Scientist: The target is an AcrR family transcriptional regulator from Actinomycetes.

Target sequence: MARWEPNAQERLTQAALELFVGQGYDRTTVAEITDRAGLTKRTFFRHYADKREVLFLGQDQLTRLFTDAIKAAPTGATPLDAVTAALESAAAVFGQDRREFVRQRQSVIDANDDLRERELLKLARLTAAMATALRERGVADPTAGLAAEVGSLAFVRAFERWVSPSCEEKFATLAREALAELKAAAATLA

Starting minibinder: MPDVSEEEARRLAEEQIERLFEAGDDEAAKDLENWVHFHFGLGFKSTEASREIIVRLVRKAAR

This is the structural model for those sequences.
Amino acid sequence: MARWEPNAQERLTQAALELFVGQGYDRTTVAEITDRAGLTKRTFFRHYADKREVLFLGQDQLTRLFTDAIKAAPTGATPLDAVTAALESAAAVFGQDRREFVRQRQSVIDANDDLRERELLKLARLTAAMATALRERGVADPTAGLAAEVGSLAFVRAFERWVSPSCEEKFATLAREALAELKAAAATLA
Amino acid sequence: MPDVSEEEARRLAEEQIERLFEAGDDEAAKDLENWVHFHFGLGFKSTEASREIIVRLVRKAAR
């Protein structure tokens, strides 16, 4: 019976991020990551399709957190109320202790077009999943699509502020503020 | 309900992951492992919400 290795994903992520920051993403090999983590290439590929994915594994979980919150919203909730609940549920994983790690991860992504492209794809998938969850609640298009796009944009704005230098605000506060700002801005488009 | 410590939530999850692998349900085991990493990765202080979510996921996986 094969024994799973607790902490393998954590060790691989930390080792990868240290190497990406220290010597650059392009120059870092899976062998170097696994050697630093004290694991094997076989263990790496059990968890990740390639070295890029070590920075993005939790994105599916984030999407499921968002869509579960939308589905769980009370029957009378407006589309934006449901989206607000999703943004607030994301705060569970944007604890203040994680901010510096997330800043480092973001600096690597921002410096590498390949990673920036992957990030944008993941965001598009999140947006599509939210729209689907809203439709499943009975929200008609184009309202479902619009609410999902507003939610995604609010998430991005909150995240950018949250990782910015000297920010000490809670993610949930920034997300609510971003959503309010977008709602107010939309009112001025007419 | 009493707040579950991160240590206890992680212990419960690890036991359930091992049971799932032993039962041959590798997909469910890996899914729960990914959730543990998502909420508790890298030793950061977890939130109460994260600990509660993990306990709920463990119970769901045990059914």
């Amino acid at each position: 019976m094969a024994r799973w290795e607790p902490n393998a994903q954590e060790r691989l992520t930390q080792a990868a991020l240290e190497l990406f920051v220290g010597q650059g993403y392009d120059r870092t090999t899976v062998a170097e990551i696994t050697d630093r983590a004290g694991l094997t290439k076989r263990t790496f590929f059990r968890h990740y399709a390639d070295k890029r994915e070590v920075l993005f594994l939790g994105q599916d979980q984030l999407t499921r957190l968002f869509t579960d919150a939308i589905k769980a919203a009370p029957t009378g909730a407006t589309p934006l109320d449901a989206v607000t609940a999703a943004l607030e549920s994301a705060a569970a994983v944007f604890g203040q202790d994680r901010r510096e790690f997330v800043r480092q991860r973001q600096s690597v992504i921002d410096a590498n077009d390949d990673l920036r492209e992957r990030e944008l794809l993941k965001l598009a998938r999140l947006t599509a999943a939210m729209a689907t969850a809203l439709r499943e609640r009975g929200v008609a298009d184009p309202t479902a699509g619009l609410a999902a796009e507003v939610g995604s944009l609010a998430f991005v704005r909150a995240f950018e502020r949250w990782v910015s230098p000297s920010c000490e605000e809670k993610f949930a506060t920034l997300a609510r503020e971003a959503l309010a700002e977008l709602k107010a801005a939309a009112a001025t488009l007419a | 309900m009493p707040d579950v410590s991160e240590e206890e939530a992680r212990r419960l999850a690890e036991e359930q992951i091992e049971r799932l692998f032993e039962a041959g349900d590798d997909e469910a085991a890996k899914d729960l492992e990914n959730w543990v990493h998502f909420h508790f990765g890298l030793g950061f202080k977890s939130t109460e919400a994260s600990r509660e979510i993990i306990v709920r996921l463990v119970r769901k996986a045990a059914r």

All structures and binding outcomes here are computational predictions, not measured results.

What is the expected effect of the binder swaps E14->F and H39->F together?

Colleague: They are expected to enhance binding, so this variant becomes the template. In helix 1, F14 lies against target W4, as the glutamate did. In helix 2, F39 keeps target V93 and adds L65, but loses a backbone hydrogen bond to R98. Both rings plausibly suit these nonpolar partners, though neither can be credited alone.

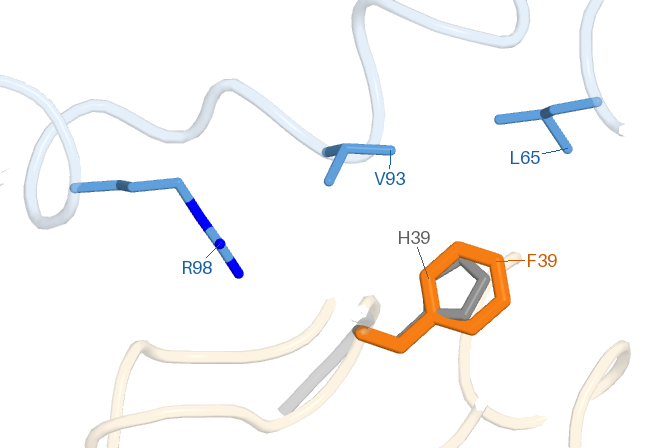
H39->F near target L65, V93 and R98, with the old side chain gray, the new orange and target residues blue. Here and below, any dashes link polar atoms that lie close in one sampled model; the text follows the consensus of the predictions, so the two can differ.

Scientist: Does H37->V damage binding?

Colleague: No, predicted binding is stable, and the template stays. This helix 2 histidine rests against target Q9, E10 and L57. Valine keeps only L57, so that hydrophobic contact may be enough here.

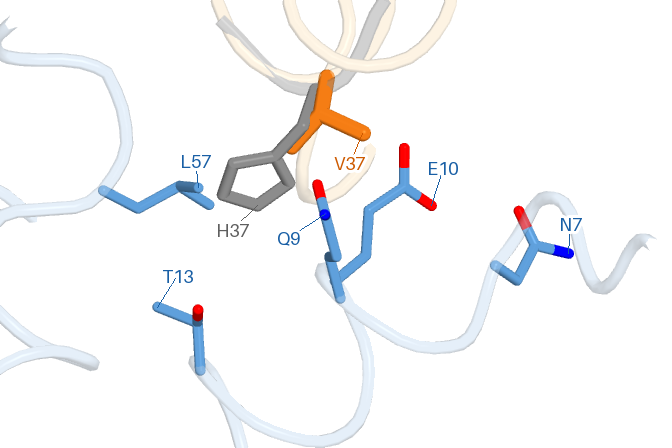
H37->V with target Q9, E10, T13 and L57.

Scientist: Do R10->Y and F39->Q cost us anything?

Colleague: Yes, predicted binding drops. In helix 1, R10 only grazes target E10, and tyrosine merely brushes N7 and E10. Q39 keeps target V93 but loses L65. Removing a positive charge near E10 or a ring beside V93 could each be responsible.

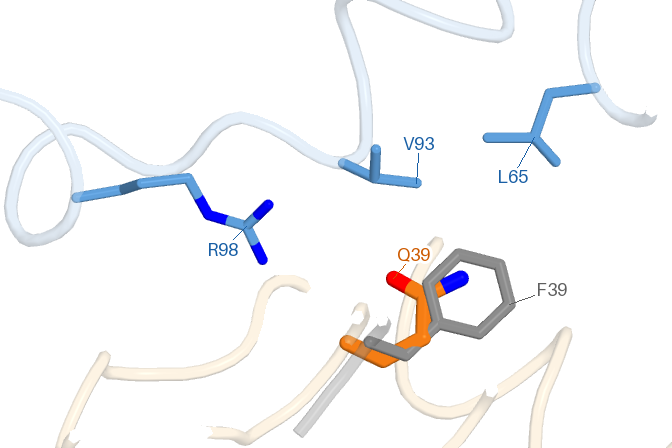
F39->Q with target L65, V93 and R98.

Scientist: Does the R11->K variant hold on more tightly?

Colleague: Seemingly not; its modelled grip stays similar. Neither side chain makes steady target contact from this helix 1 position, and the charge is conserved.

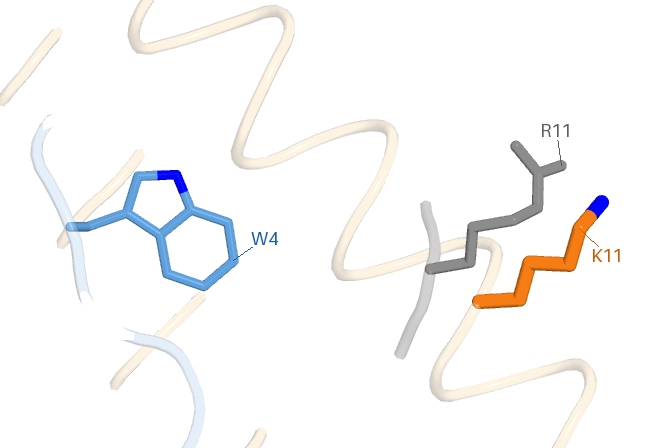
R11->K with target W4.

Scientist: Would E7->D tighten or loosen the grip?

Colleague: Neither, the prediction suggests. This shortens an acidic side chain in helix 1, and neither version steadily touches the target.

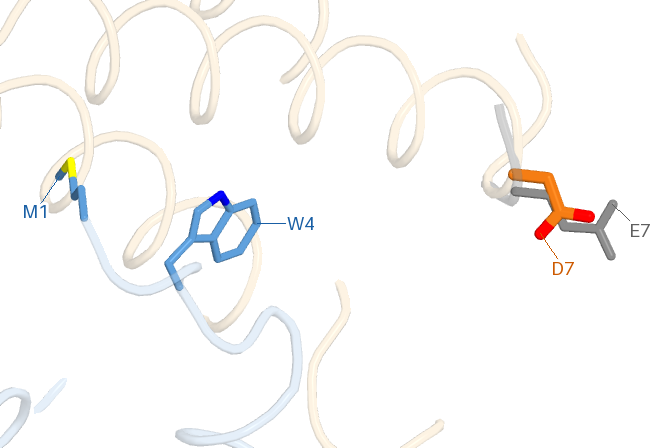
E7->D with target M1 and W4.

Scientist: What should we expect from K30->R?

Colleague: Essentially no predicted effect. The helix 2 lysine skims target R46, and arginine puts its positive charge close to that same residue. Like charges repel, but apparently too little to matter here.

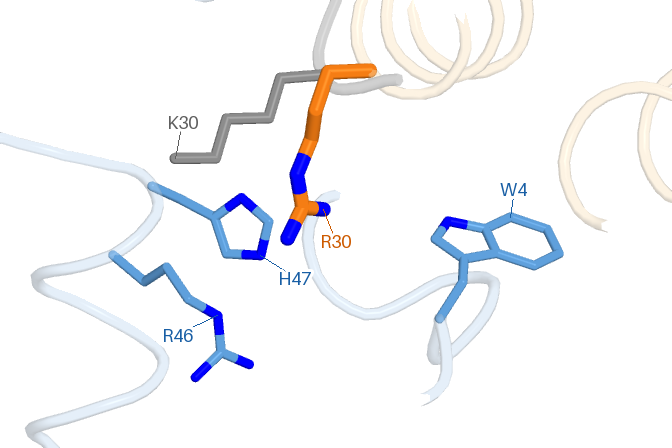
K30->R with target W4, R46 and H47.

Scientist: Assess whether I53->P damages binding.

Colleague: It does; predicted binding suffers. Isoleucine makes only glancing contact with target L65, and proline has no steady partner. Proline lacks the backbone NH that helices rely on, so disturbing helix 3 probably matters more than that lost touch.

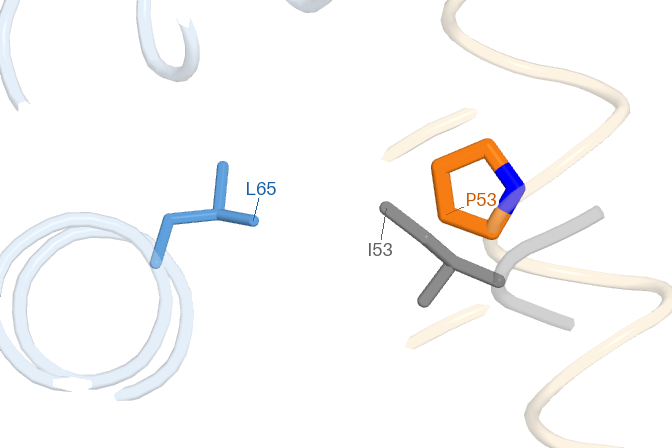
I53->P with target L65.

Scientist: Is there a cost to L42->G?

Colleague: No, it gains predicted binding and becomes the template. The loop leucine sits against target E10, Q14 and F101, whereas glycine only grazes E10, and binder H37 also loses target L57. Those losses don't explain a gain. Perhaps glycine lets the loop turn more comfortably.

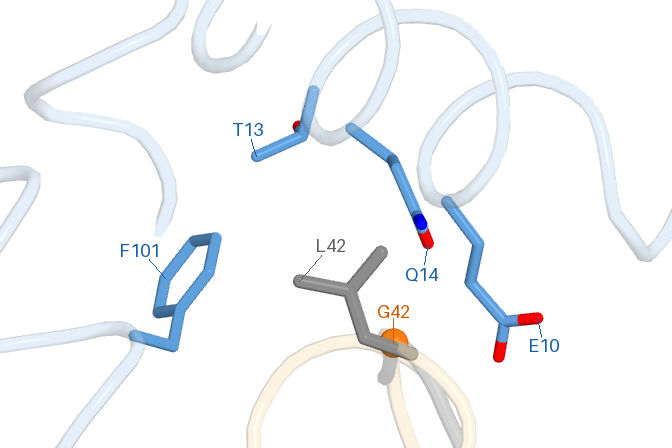
L42->G with target E10, T13, Q14 and F101.

Scientist: Does the F44->M variant grip more tightly?

Colleague: Seemingly not; its modelled grip loosens. The loop phenylalanine covers target D97, R98 and F101. Methionine keeps R98 and F101, but both its D97 contact and binder K45's backbone hydrogen bond to D97 disappear. Despite gains elsewhere, a flexible chain seems to fill this site less well than a flat ring.

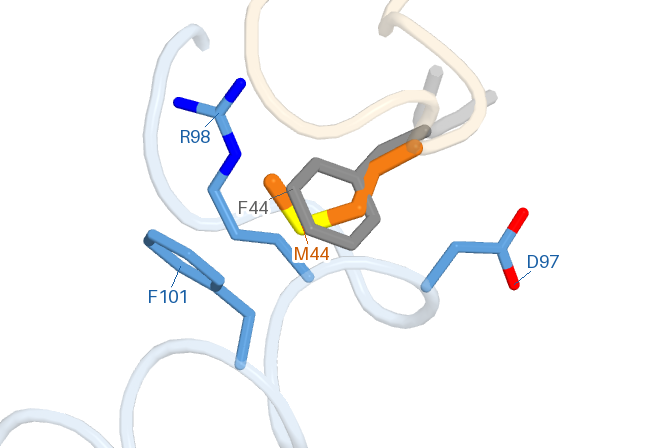
F44->M with target D97, R98 and F101.

Scientist: Would E33->N tighten or loosen it?

Colleague: Likely neither, by the prediction. In helix 2, E33 lies against target W4 and hydrogen-bonds to it. The shorter asparagine hardly reaches W4, and binder F14 loses that partner too. The bond appears dispensable in this template.

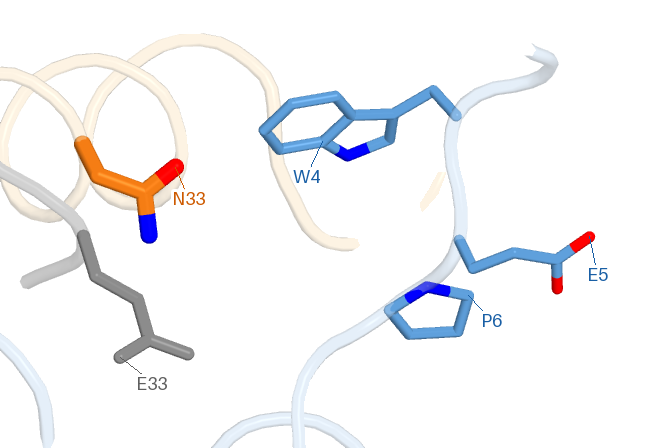
E33->N with target W4, E5 and P6.

Scientist: What is the expected effect of F40->P with T47->Q?

Colleague: They are expected to diminish binding greatly, and the model cannot place this variant reliably. F40, in helix 2, only brushes target E10 and R98, while loop residue T47 nestles against target A92 and hydrogen-bonds to its backbone. Proline could distort the helix, or glutamine could be too long for that bond.

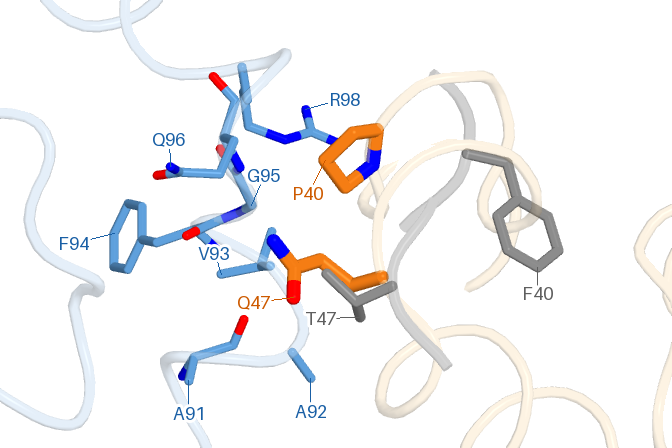
F40->P and T47->Q, laid onto the earlier pose, with target A92, V93 and R98.

Scientist: Does F39->H harm binding?

Colleague: It doesn't; predicted binding improves, and this becomes the template. Phenylalanine touches target L65, A92 and V93, with a backbone hydrogen bond to R98. The restored histidine keeps only V93, but binder E33, H37 and F38 gain contacts with target Q9, L57 and L65, respectively. The smaller ring may let helix 2 settle better now that position 42 is glycine.

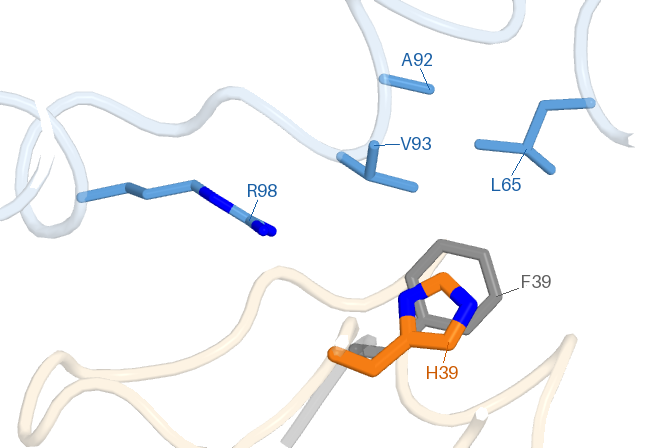
F39->H with target L65, A92, V93 and R98.

Scientist: Does H37->S cost us anything?

Colleague: Yes, much of the predicted binding is lost. H37 now contacts target Q9, T13 and L57, hydrogen-bonding to T13. Serine reaches only Q9, though it forms a hydrogen bond there, and binder T47 loses its packing against target A92 and V93. Valine kept L57 and was tolerated in an earlier template, so serine may offer too little nonpolar bulk.

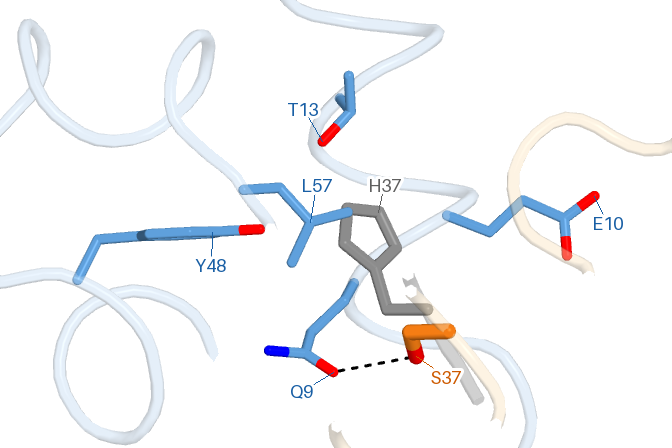
H37->S with target Q9, T13 and L57.

Scientist: Does the E33->L variant hold on more tightly?

Colleague: Seemingly not; its modelled grip loosens sharply. Glutamate hydrogen-bonds to target W4 and leans on Q9, while leucine makes no steady contact. Asparagine also gave up that bond in an earlier template without harm, so the trouble may be a greasy side chain where a polar one belongs.

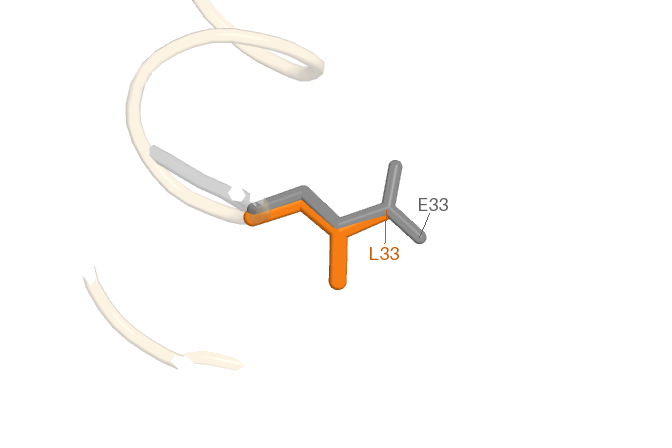
E33->L, with the old binder laid onto the new pose and no target residue near enough to draw.

Scientist: Would G42->Y with T47->S tighten or loosen the grip?

Colleague: Loosen it considerably, the model predicts. Glycine skims target Q14 and F101, whereas tyrosine presses against both and T13. Serine loses threonine's V93 contact and its hydrogen bond to the A92 backbone. Bulk at 42 may strain the loop, or threonine's methyl group may be needed for seating; this pair cannot separate the two.

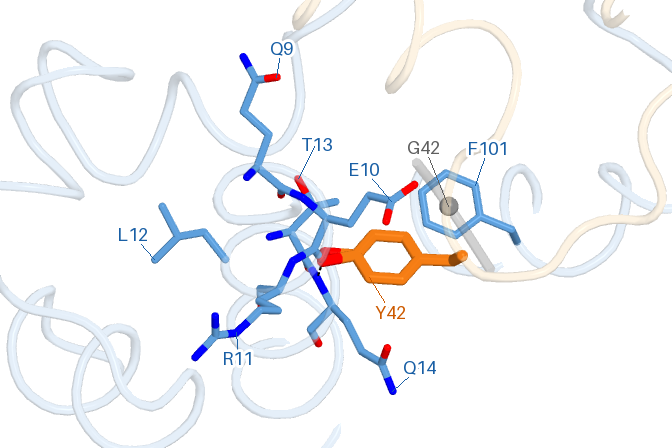
G42->Y with target T13, Q14 and F101.

Scientist: What effect do you expect from I17->W?

Colleague: A large drop in predicted binding. The helix 1 isoleucine rests on target W4. Tryptophan keeps W4 and adds R3, and binder E18 gains a salt bridge to R3. However, binder N34 and H37 lose their hydrogen bonds to target Q9 and T13. The bigger ring may favor the target's N-terminal tail at the expense of helix 2's fit.

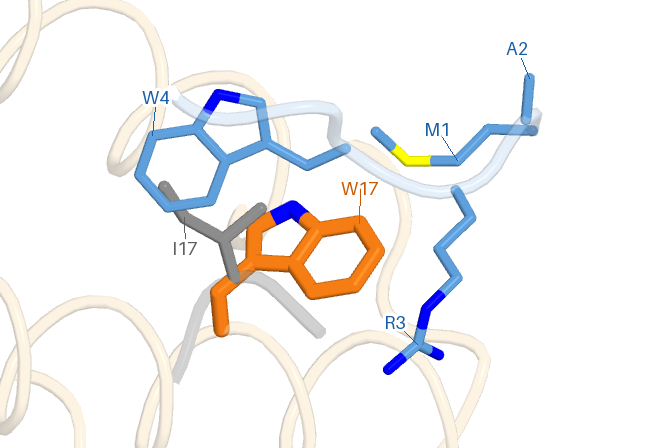
I17->W with target R3 and W4.

Scientist: Assess whether F21->V with F44->L damages binding.

Colleague: It does; predicted binding suffers badly, and no trustworthy docking emerges. In the template, helix 1's F21 meets target W4, and F44 meets D97, R98 and F101. Smaller aliphatic groups probably cover these surfaces poorly. That fits the methionine result at 44, but the blame cannot be divided.

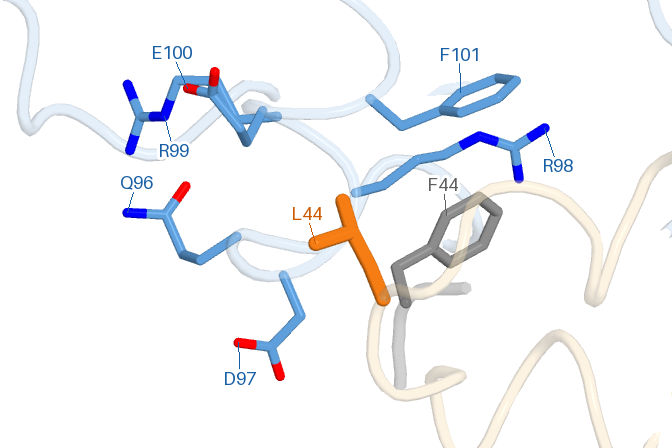
F44->L, laid onto the earlier pose, with target D97, R98 and F101.

Scientist: Do we pay anything for S50->D?

Colleague: Yes, predicted binding falls steeply, and the variant's placement is uncertain. This helix 3 serine only just touches target V93, which hardly explains so large a loss. Aspartate may bring a poorly solvated charge against a nonpolar patch.

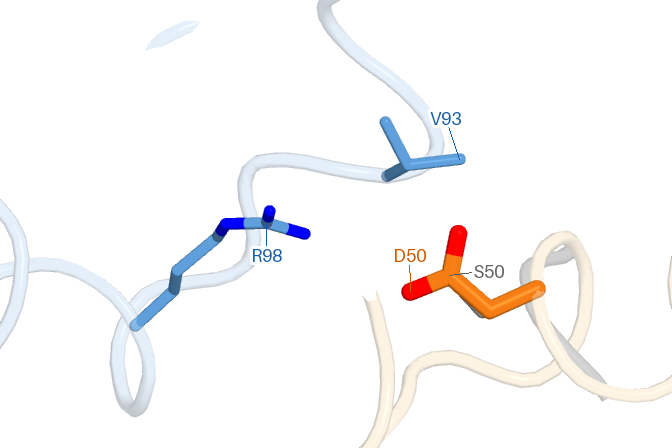
S50->D, laid onto the earlier pose, with target V93 and R98.

Scientist: Which design comes out best overall?

Colleague: The one carrying E14->F and L42->G, with histidine back at 39. It is predicted to bind far better than the start, with a confidently modelled interface.

Final sequence: MPDVSEEEARRLAFEQIERLFEAGDDEAAKDLENWVHFHFGGGFKSTEASREIIVRLVRKAAR

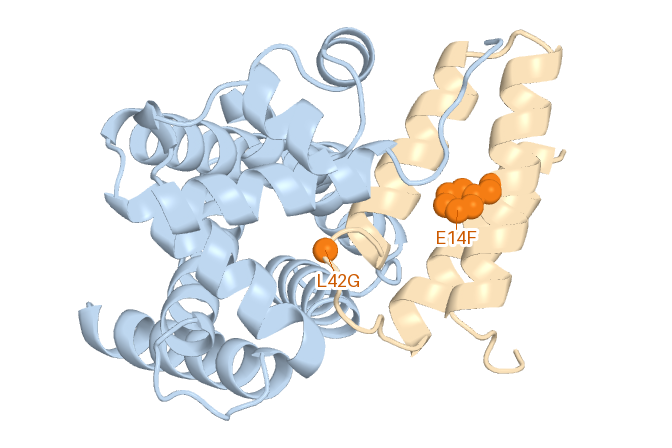
The final complex, with the target pale blue, the binder pale orange and side chains differing from the start as orange spheres.

Scientist: So what does this target want from a binder?

Colleague: The predictions favor a nonpolar cluster of binder F14, I17 and F21 around target W4. Helix 2 supplies W35 and F38 against the target's Q61 and L65 region, with D31 forming a salt bridge to target R64 and N34 a hydrogen bond to Q9, though those four were never swapped. It also does best with a polar residue at 33, enough bulk at 37 to reach target L57, and histidine at 39 beside V93.

In the loop, they favor glycine at 42 and an aromatic ring at 44 against target D97, R98 and F101. Threonine at 47 bonds to the target's A92 backbone, although it was never tested alone. Conservative swaps at 7, 11 and 30 make little difference.

They argue against prolines in helices, tryptophan at 17, leucine at 33, serine at 37 and aspartate at 50. Added contacts at one position appear to help only if the rest of the interface stays seated.